The target is a GGDEF domain-containing protein from Halanaerobium polyolivorans.

Target sequence: MANTNAALDRLYYQNELKYKSYHDGLTNLYNRRFFEEEMERLDVERQLPISIIMADLNGLKLINDNYGHEKGDEVLIKTAEILKKSLREEDIVARLGGDEFAILMPKTNKEQADRIIKRIKDKIDQITAKKALPISLALGTATKEKAVENIYEVLRKADNKMYQDKLSKNKKR

Starting minibinder sequence: MTRREEIERNMAKLEWYITAFGRRYPEAAAYMDQEGPPPGYDPEEVLDPPDEFESEEEAAIFLRAAMAEYRRLKRLLAE

Backbone model:
Amino acid sequence: MANTNAALDRLYYQNELKYKSYHDGLTNLYNRRFFEEEMERLDVERQLPISIIMADLNGLKLINDNYGHEKGDEVLIKTAEILKKSLREEDIVARLGGDEFAILMPKTNKEQADRIIKRIKDKIDQITAKKALPISLALGTATKEKAVENIYEVLRKADNKMYQDKLSKNKKR
Amino acid sequence: MTRREEIERNMAKLEWYITAFGRRYPEAAAYMDQEGPPPGYDPEEVLDPPDEFESEEEAAIFLRAAMAEYRRLKRLLAE
């Protein structure tokens, strides 16, 4: 009995440490470590095409400077909720740090990824209108079609597209 | 995975870190090429950075190490 209880206590603590090692403490999304591990694990031919979405929260520094870090944290948490509700169970969403998020979507082509981006934008618009909280995301996507492509290069392509989206929002069109 | 494939994967991963952390810590990124690697840097640790650095100085140390390791791997591919 005592050995069984000690084994259960050890398993509980190991699972709790594993959870914390894989999740962002603020948003409870997966963290960078988990995202990269899953990206590498899923990078096999049977999972192709694999799409990645990079997201960056616009204006977080301004919100923190004007309203304090608690308001910035609220915006981050709300953004995480929107992303989770926009995705399928098999999709992986993570906060990579600061105001950056990443989404990994196995067996998802470019057109499907574009539709998911539109869904994310629509949910942001709905929630922002209801709460008068101006959440704005820069978004970029890239898709790995071929096994010879390097998944980290696909990640960088999505990041670059996200960055270009961020720059274009500072200019009226 | 062959040794070449492992080197190429690690180089791509380092390019990602340099890009991502370089954007987040622009002053650190501006100087990552001017100094050699920090003393005693561990090539394996540069492939497992924290999610965030506590300071621009810590990010600078990492970025110098990441660039140095990237260059080392690039030389290995050329041999």

Every structure and every effect on binding described here is computed, and none is measured.

## Step 1: Lys13

What happens on changing lysine 13 to arginine, in the binder's first helix? The variant is far less likely to bind, by the model. Lys13 forms a salt bridge with the target's Glu40 and rests against its Tyr152, whereas the arginine variant cannot be placed reliably. The charge is retained, so arginine's broader tip may be the difficulty.

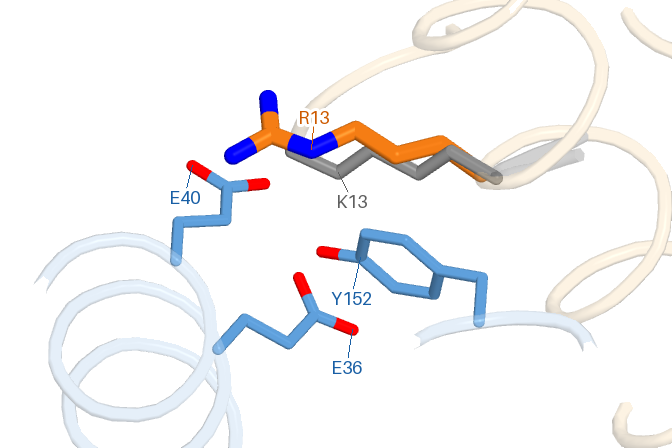
Lysine 13 (gray) to arginine (orange), overlaid on the earlier pose, with the target's Glu36, Glu40 and Tyr152 in blue. Throughout, dashed lines are the polar contacts of just the one model drawn; the text follows the consensus of the predictions, so the two can differ.

## Step 2: Arg23

Further along that helix, what does arginine 23 to glutamine do? The calculation strongly disfavors it. Arg23 pairs with the target's acidic Glu100 and Asp159 and leans on Tyr163. With glutamine, no dependable binding position emerges, plausibly because a shorter, neutral side chain cannot replace those salt bridges.

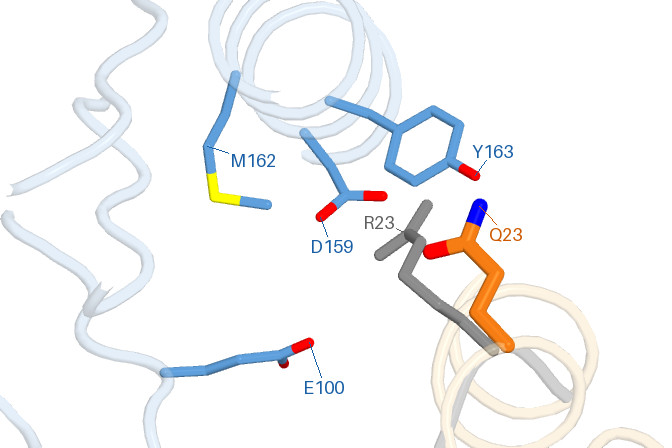
Arginine 23 to glutamine, overlaid on the earlier pose near the target's Glu100, Asp159 and Tyr163.

## Step 3: Asp51

How does aspartate 51 to tyrosine fare in the binder's loop? It is disfavored by the calculation. Asp51 only grazes the target's Asn31, Arg32, Arg33 and Leu96, yet tyrosine leaves the binder's placement uncertain. A large ring may not fit here.

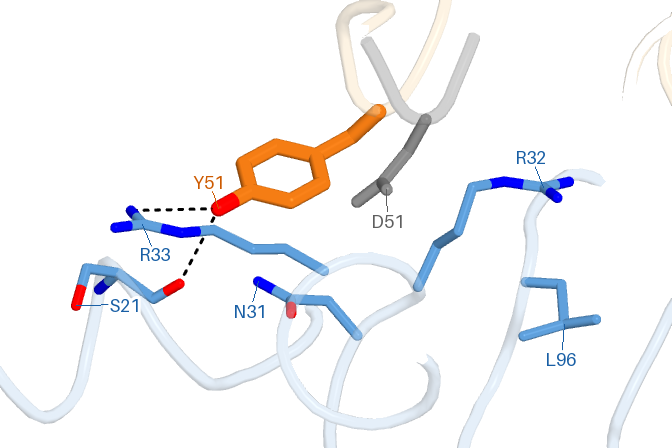
Aspartate 51 to tyrosine, beside the target's Asn31, Arg32, Arg33 and Leu96.

## Step 4: Glu52

And the neighboring loop substitution, glutamate 52 to asparagine? The variant is about as likely to bind, by the model. Glu52 has no persistent partner, and asparagine merely brushes the target's Gly97 and Gly98. The starting sequence remains the working design.

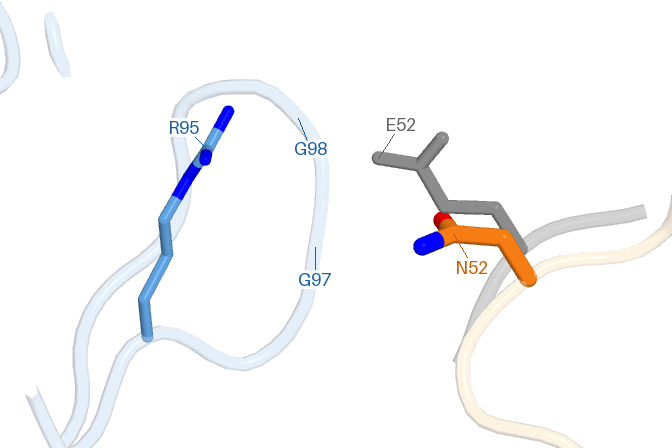
Glutamate 52 to asparagine, near the target's Arg95, Gly97 and Gly98.

## Step 5: Tyr17

What follows from tyrosine 17 to histidine, in the first helix? The calculation strongly favors it, and His17 enters the working design. Tyrosine both hydrogen-bonds to the target's Glu36 and presses against it; histidine keeps just the bond.

Elsewhere, the binder's Glu8 backbone bonds to the target's Asn150, Ala12 meets Tyr152 and Phe21 meets Arg32, although Arg23 leaves Tyr163. The smaller ring may let the whole helix settle better.

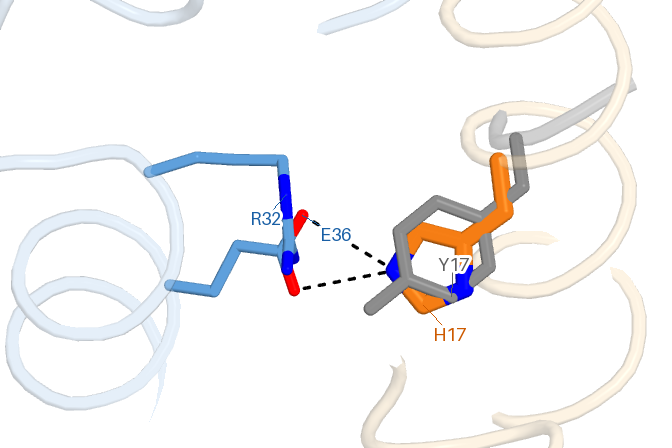
Tyrosine 17 to histidine, with the target's Arg32 and Glu36.

## Step 6: Asp51

What does the loop make of aspartate 51 to threonine? By the model, this variant is less likely to bind. In the working design, Asp51 now hydrogen-bonds to the target's Asn31 and the backbone of Arg32 and Arg33, and forms a salt bridge with Arg32. Threonine only skims this patch, perhaps because its short, branched side chain cannot reach the same partners. The binder's Ala12 also loses the target's Tyr152, while Arg23 regains Tyr163.

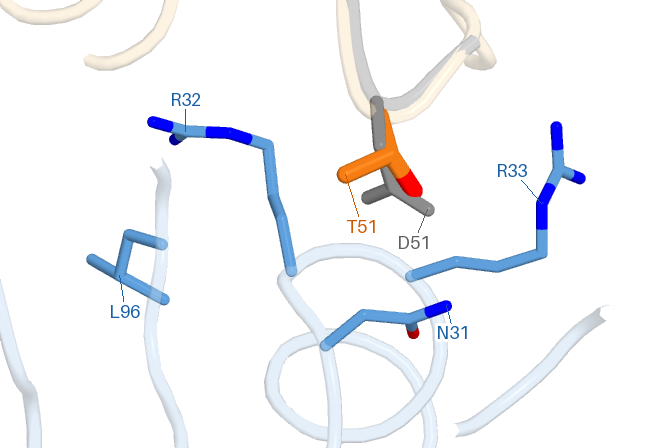
Aspartate 51 to threonine, facing the target's Asn31, Arg32, Arg33 and Leu96.

## Step 7: Arg24 and Asp51

What if arginine 24 to histidine, in the first helix, accompanies aspartate 51 to methionine? The pair is strongly disfavored by the calculation. His24 loses arginine's contact with the target's Gly97, and Met51 touches Asn31 without any of aspartate's polar bonds. The binder shifts, its Glu8 and Ala12 parting from the target's Asn150 and Tyr152. Either substitution could be responsible.

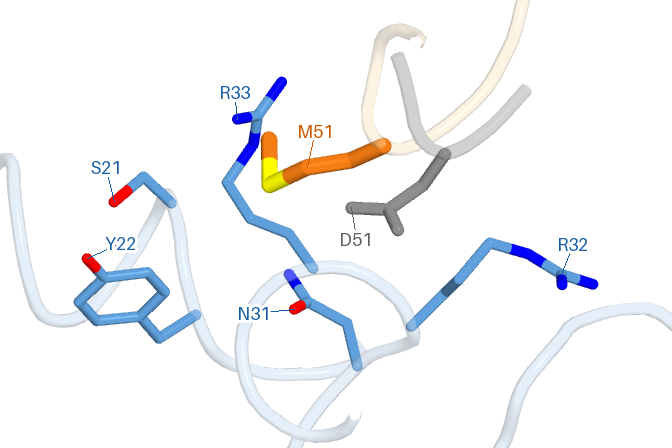
Aspartate 51 to methionine, near the target's Asn31, Arg32 and Arg33.

## Step 8: Ala12 and Arg23

How do alanine 12 to isoleucine and arginine 23 to tyrosine work together in the first helix? They leave the binder far less likely to bind, by the model. Ala12 nestles against the target's Tyr152 and Glu153, and Arg23 bridges to Glu100 and Asp159. The variant has no trustworthy placement; crowding at one site and lost charge at the other are both plausible causes.

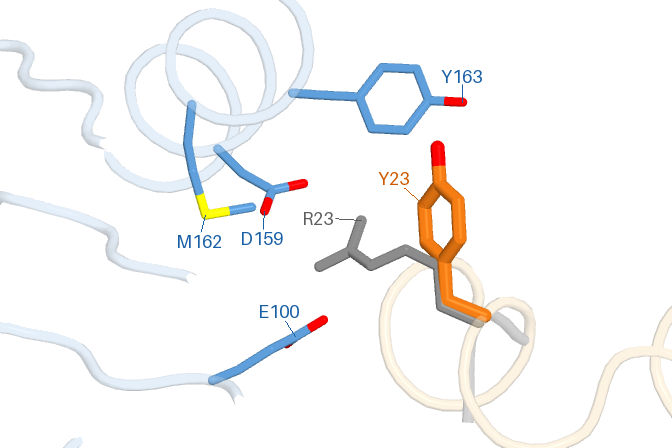
Arginine 23 to tyrosine, overlaid on the earlier pose by the target's Glu100, Asp159 and Tyr163.

## Step 9: Ala12 and Pro50

What about alanine 12 to phenylalanine, with proline 50 to leucine in the loop? The calculation disfavors the combination. Phe12 keeps the target's Glu153 but trades Tyr152 for Asn150. Leu50 touches the target's Gln14, giving up proline's backbone hydrogen bond to Arg32. The binder's Glu8, Trp16 and Asp51 each lose a contact too, so both helix and loop are disturbed.

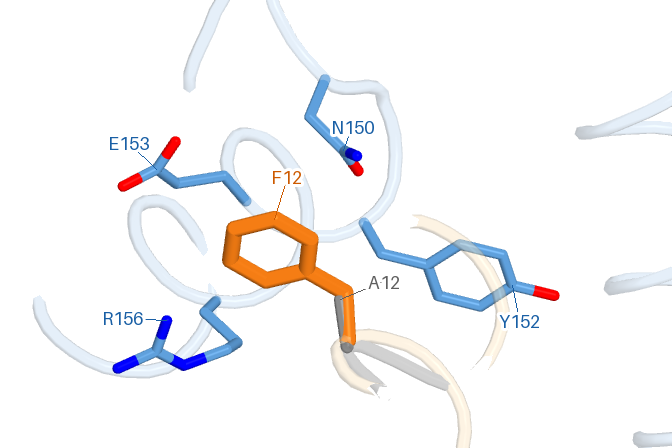
Alanine 12 to phenylalanine, with the old binder overlaid on the new pose, near the target's Asn150, Tyr152 and Glu153.

## Step 10: Ala12

Taken alone, what does alanine 12 to leucine do? The result is less likely to bind, by the model. Like phenylalanine, leucine meets the target's Asn150 and Glu153 and loses Tyr152. The binder's Glu8 loses its bond to Asn150, while Glu15 and Trp16 no longer lie against the target's Arg156. Bulk here seems to prop the helix away from the surface.

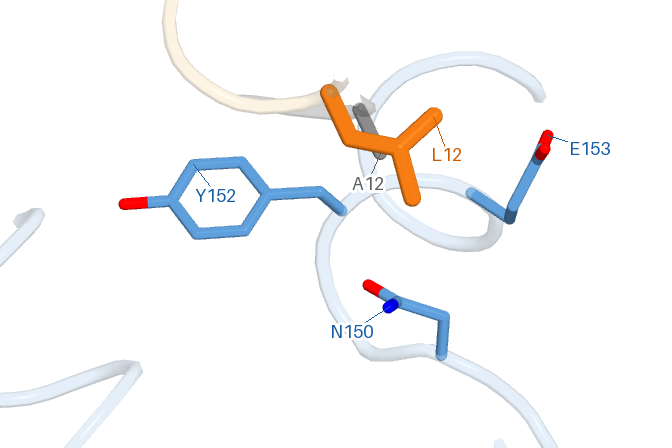
Alanine 12 to leucine, with the target's Asn150, Tyr152 and Glu153.

## Step 11: Arg9 and His17

How does the first helix respond to arginine 9 to histidine plus histidine 17 to tryptophan? The calculation strongly disfavors this pair. Arg9 had a salt bridge to the target's Asp43 and contact with Tyr152, while His17 bonded to Glu36. No reliable arrangement is found for the variant. Lost charge, the larger ring at 17, or both could explain it.

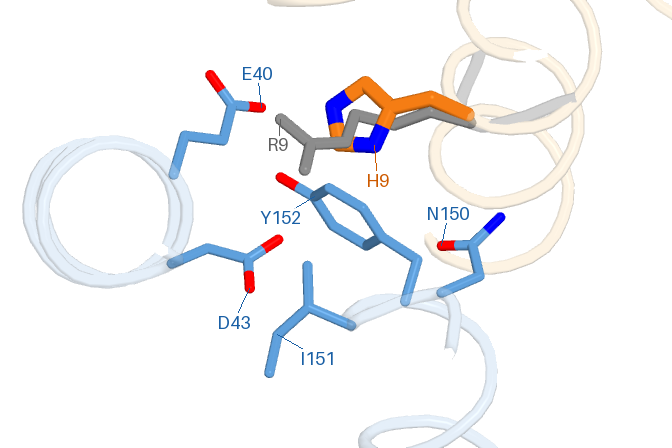
Arginine 9 to histidine, overlaid on the earlier pose near the target's Glu40, Asp43 and Tyr152.

## Step 12: Asp48 and Asp51

In the loop, what comes of aspartate 48 to tryptophan with aspartate 51 to asparagine? The variant is more likely to bind, by the model, and both substitutions join the working design. Trp48 replaces a salt bridge to the target's Arg33 with a broad contact across Arg33, Glu36, Glu37 and Glu40, whose carbon stems can support a flat ring. Asn51 gives up the Arg32 salt bridge and the bonds to Asn31 and Arg33, but hydrogen-bonds to the backbone of Arg32 and Arg95 and touches Leu96.

The binder's Pro49 and Pro50 lose backbone bonds, while its Arg9 and Lys13 gain salt bridges to the target's Glu40 and Glu36, respectively. Neither substitution can be credited alone.

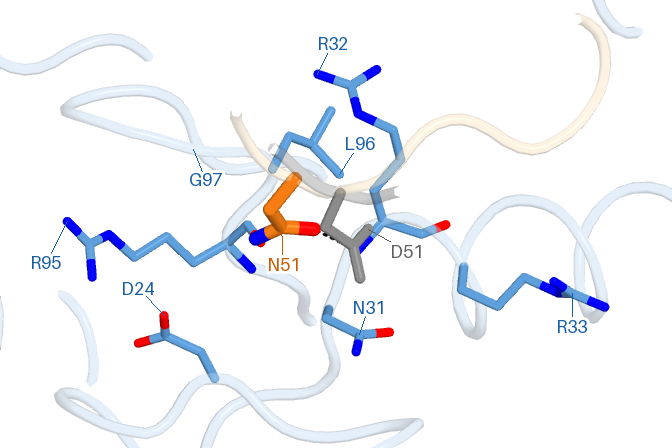
Aspartate 51 to asparagine, among the target's Asn31, Arg32, Arg95 and Leu96.

## Step 13: Trp16 and Trp48

What is the effect of tryptophan 16 to asparagine, in the first helix, alongside tryptophan 48 to lysine? It is strongly disfavored by the calculation. Trp16 lies among the target's Met54, Leu96, Tyr152, Leu155, Arg156 and Asp159 and bonds to Glu36, while Trp48 covers the stretch from Arg33 to Glu40. Without these rings, the binder's position becomes uncertain. Small, polar asparagine probably suits the largely greasy pocket poorly, though lysine may share the blame.

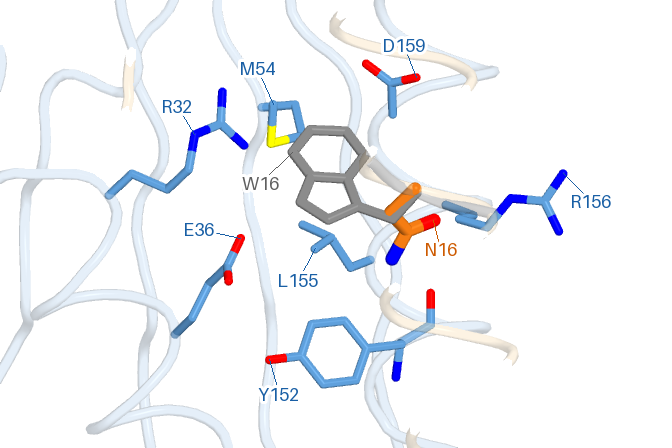
Tryptophan 16 to asparagine, overlaid on the earlier pose near the target's Met54, Tyr152, Leu155 and Arg156.

## Step 14: Glu52

Does glutamate 52 to aspartate make a difference? The calculation is essentially indifferent, and Glu52 stays. Aspartate turns a glancing contact with the target's Gly98 into a hydrogen bond to its backbone. A bond at the rim may add little when water can serve as well.

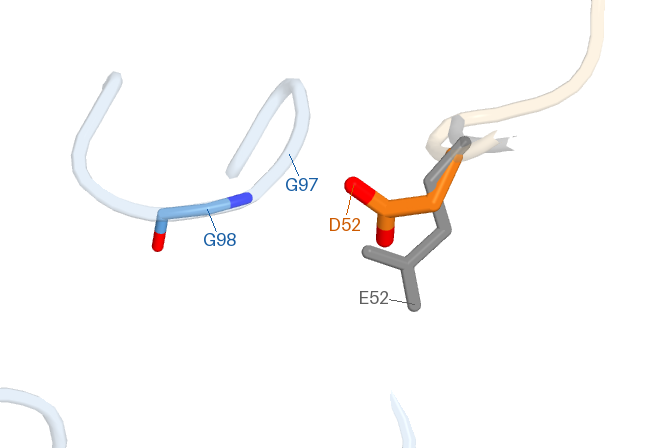
Glutamate 52 to aspartate, beside the target's Gly97 and Gly98.

## Step 15: Arg9

Where does arginine 9 to tyrosine lead? To a variant less likely to bind, by the model. Tyrosine keeps contact with the target's Glu40 and Tyr152 and adds Ile151, but cannot form arginine's salt bridge to Glu40. The binder's Glu8 and Ala12 also lose the target's Asn150 and Tyr152. The added surface apparently does not repay these losses.

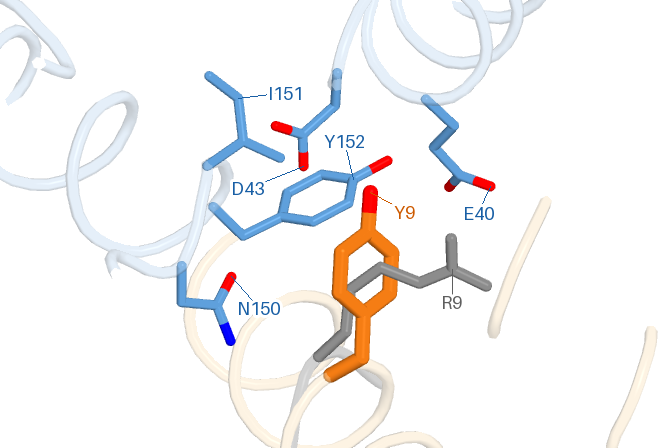
Arginine 9 to tyrosine, with the target's Glu40, Ile151 and Tyr152.

## Step 16: His17 and Ala30

What happens with histidine 17 to glutamine and, in the second helix, alanine 30 to arginine? The calculation strongly disfavors them. His17 bonds to and rests against the target's Glu36, which glutamine hardly reaches. Position 30 has no lasting target contact in either form. The lost bond is the visible explanation, but an indirect effect of Arg30 remains possible.

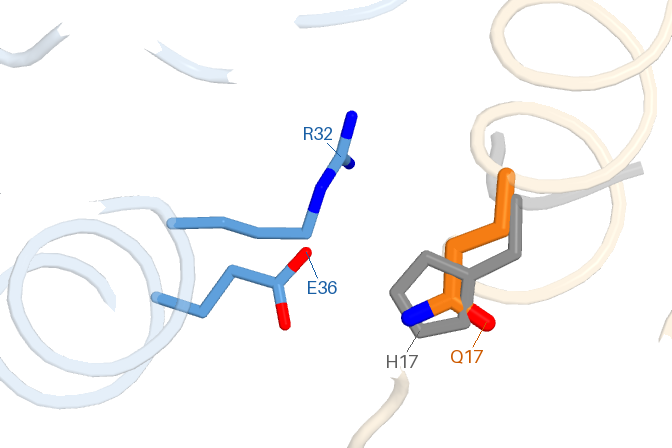
Histidine 17 to glutamine, near the target's Arg32 and Glu36.

## Step 17: Arg9 and Arg24

How does arginine 9 to tyrosine fare when joined by arginine 24 to glutamine? This variant is far less likely to bind, by the model. Tyr9 brings the same contact changes as before, Gln24 loses the target's Gly97, and the binder's Lys13 loses its bridge to Glu36, despite new loop contacts from Asn51 and Glu52. The setback exceeds that of Tyr9 alone, suggesting that Arg24 contributes, perhaps through its reach.

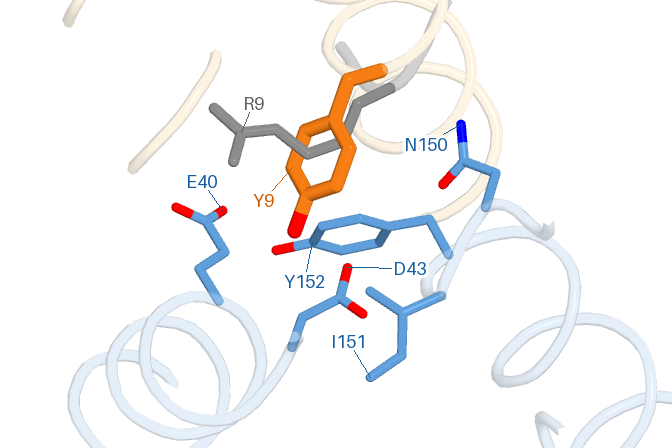
Arginine 9 to tyrosine, near the target's Glu40, Asp43, Ile151 and Tyr152.

## Step 18: Trp16 and Phe62

What results from tryptophan 16 to phenylalanine with phenylalanine 62 to arginine, in the fourth helix? The calculation favors the pair, and both are carried forward. Phe16 keeps the target's Met54, Leu96, Leu155, Arg156 and Asp159, while losing Tyr152 and the bond to Glu36. Neither residue at 62 holds a contact with the target. A smaller ring may fit the pocket more comfortably, but the contacts do not explain the gain, and either substitution could supply it.

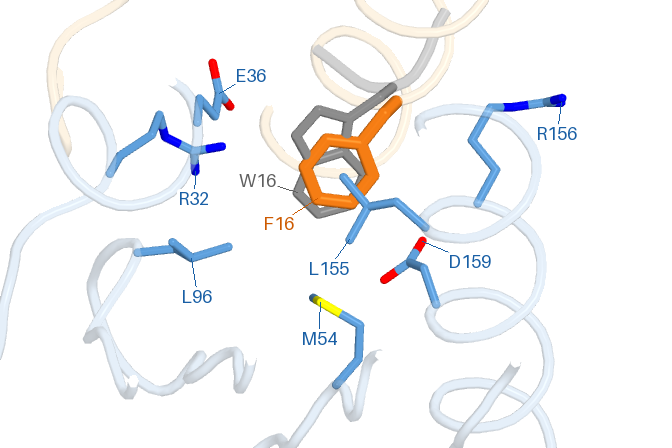
Tryptophan 16 to phenylalanine, among the target's Met54, Leu96, Leu155, Arg156 and Asp159.

## What the target wants

The best design overall carries Phe16, His17, Trp48, Asn51 and Arg62. By the model, it is far more likely to bind than the starting design, and its interface is predicted with confidence.

Final sequence: MTRREEIERNMAKLEFHITAFGRRYPEAAAYMDQEGPPPGYDPEEVLWPPNEFESEEEAAIRLRAAMAEYRRLKRLLAE

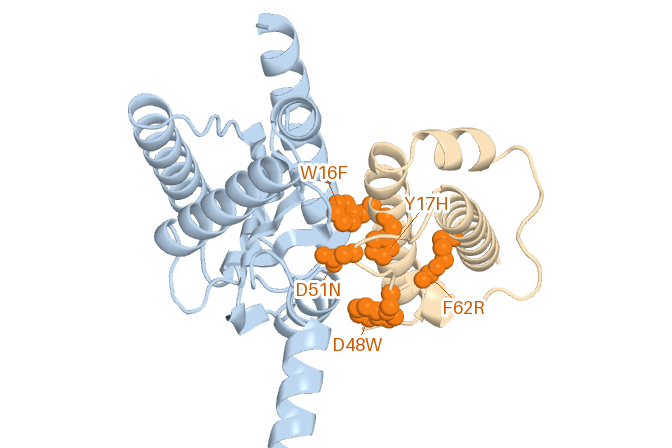
The final complex, with the target pale blue, the binder pale orange and side chains that differ from the start as orange spheres.

The predictions favor a first helix with an aromatic ring at 16 for the pocket around the target's Met54, Leu96 and Leu155, histidine at 17 for Glu36, and a small alanine at 12 against Tyr152. They also favor positive side chains around these: Arg9 and Lys13 for the target's Glu40 and Glu36, Arg23 for Glu100 and Asp159, and Arg24 reaching Gly97.

In the loop, the calculation favors Trp48 across the target's Arg33 to Glu40, together with a compact Asn51 that bonds to the target's backbone. Position 52 tolerates the polar alternatives tried. The predictions argue against bulk at 12, arginine at 13, replacing the arginines at 9, 23 or 24, and side chains at 51 that cannot make those backbone bonds.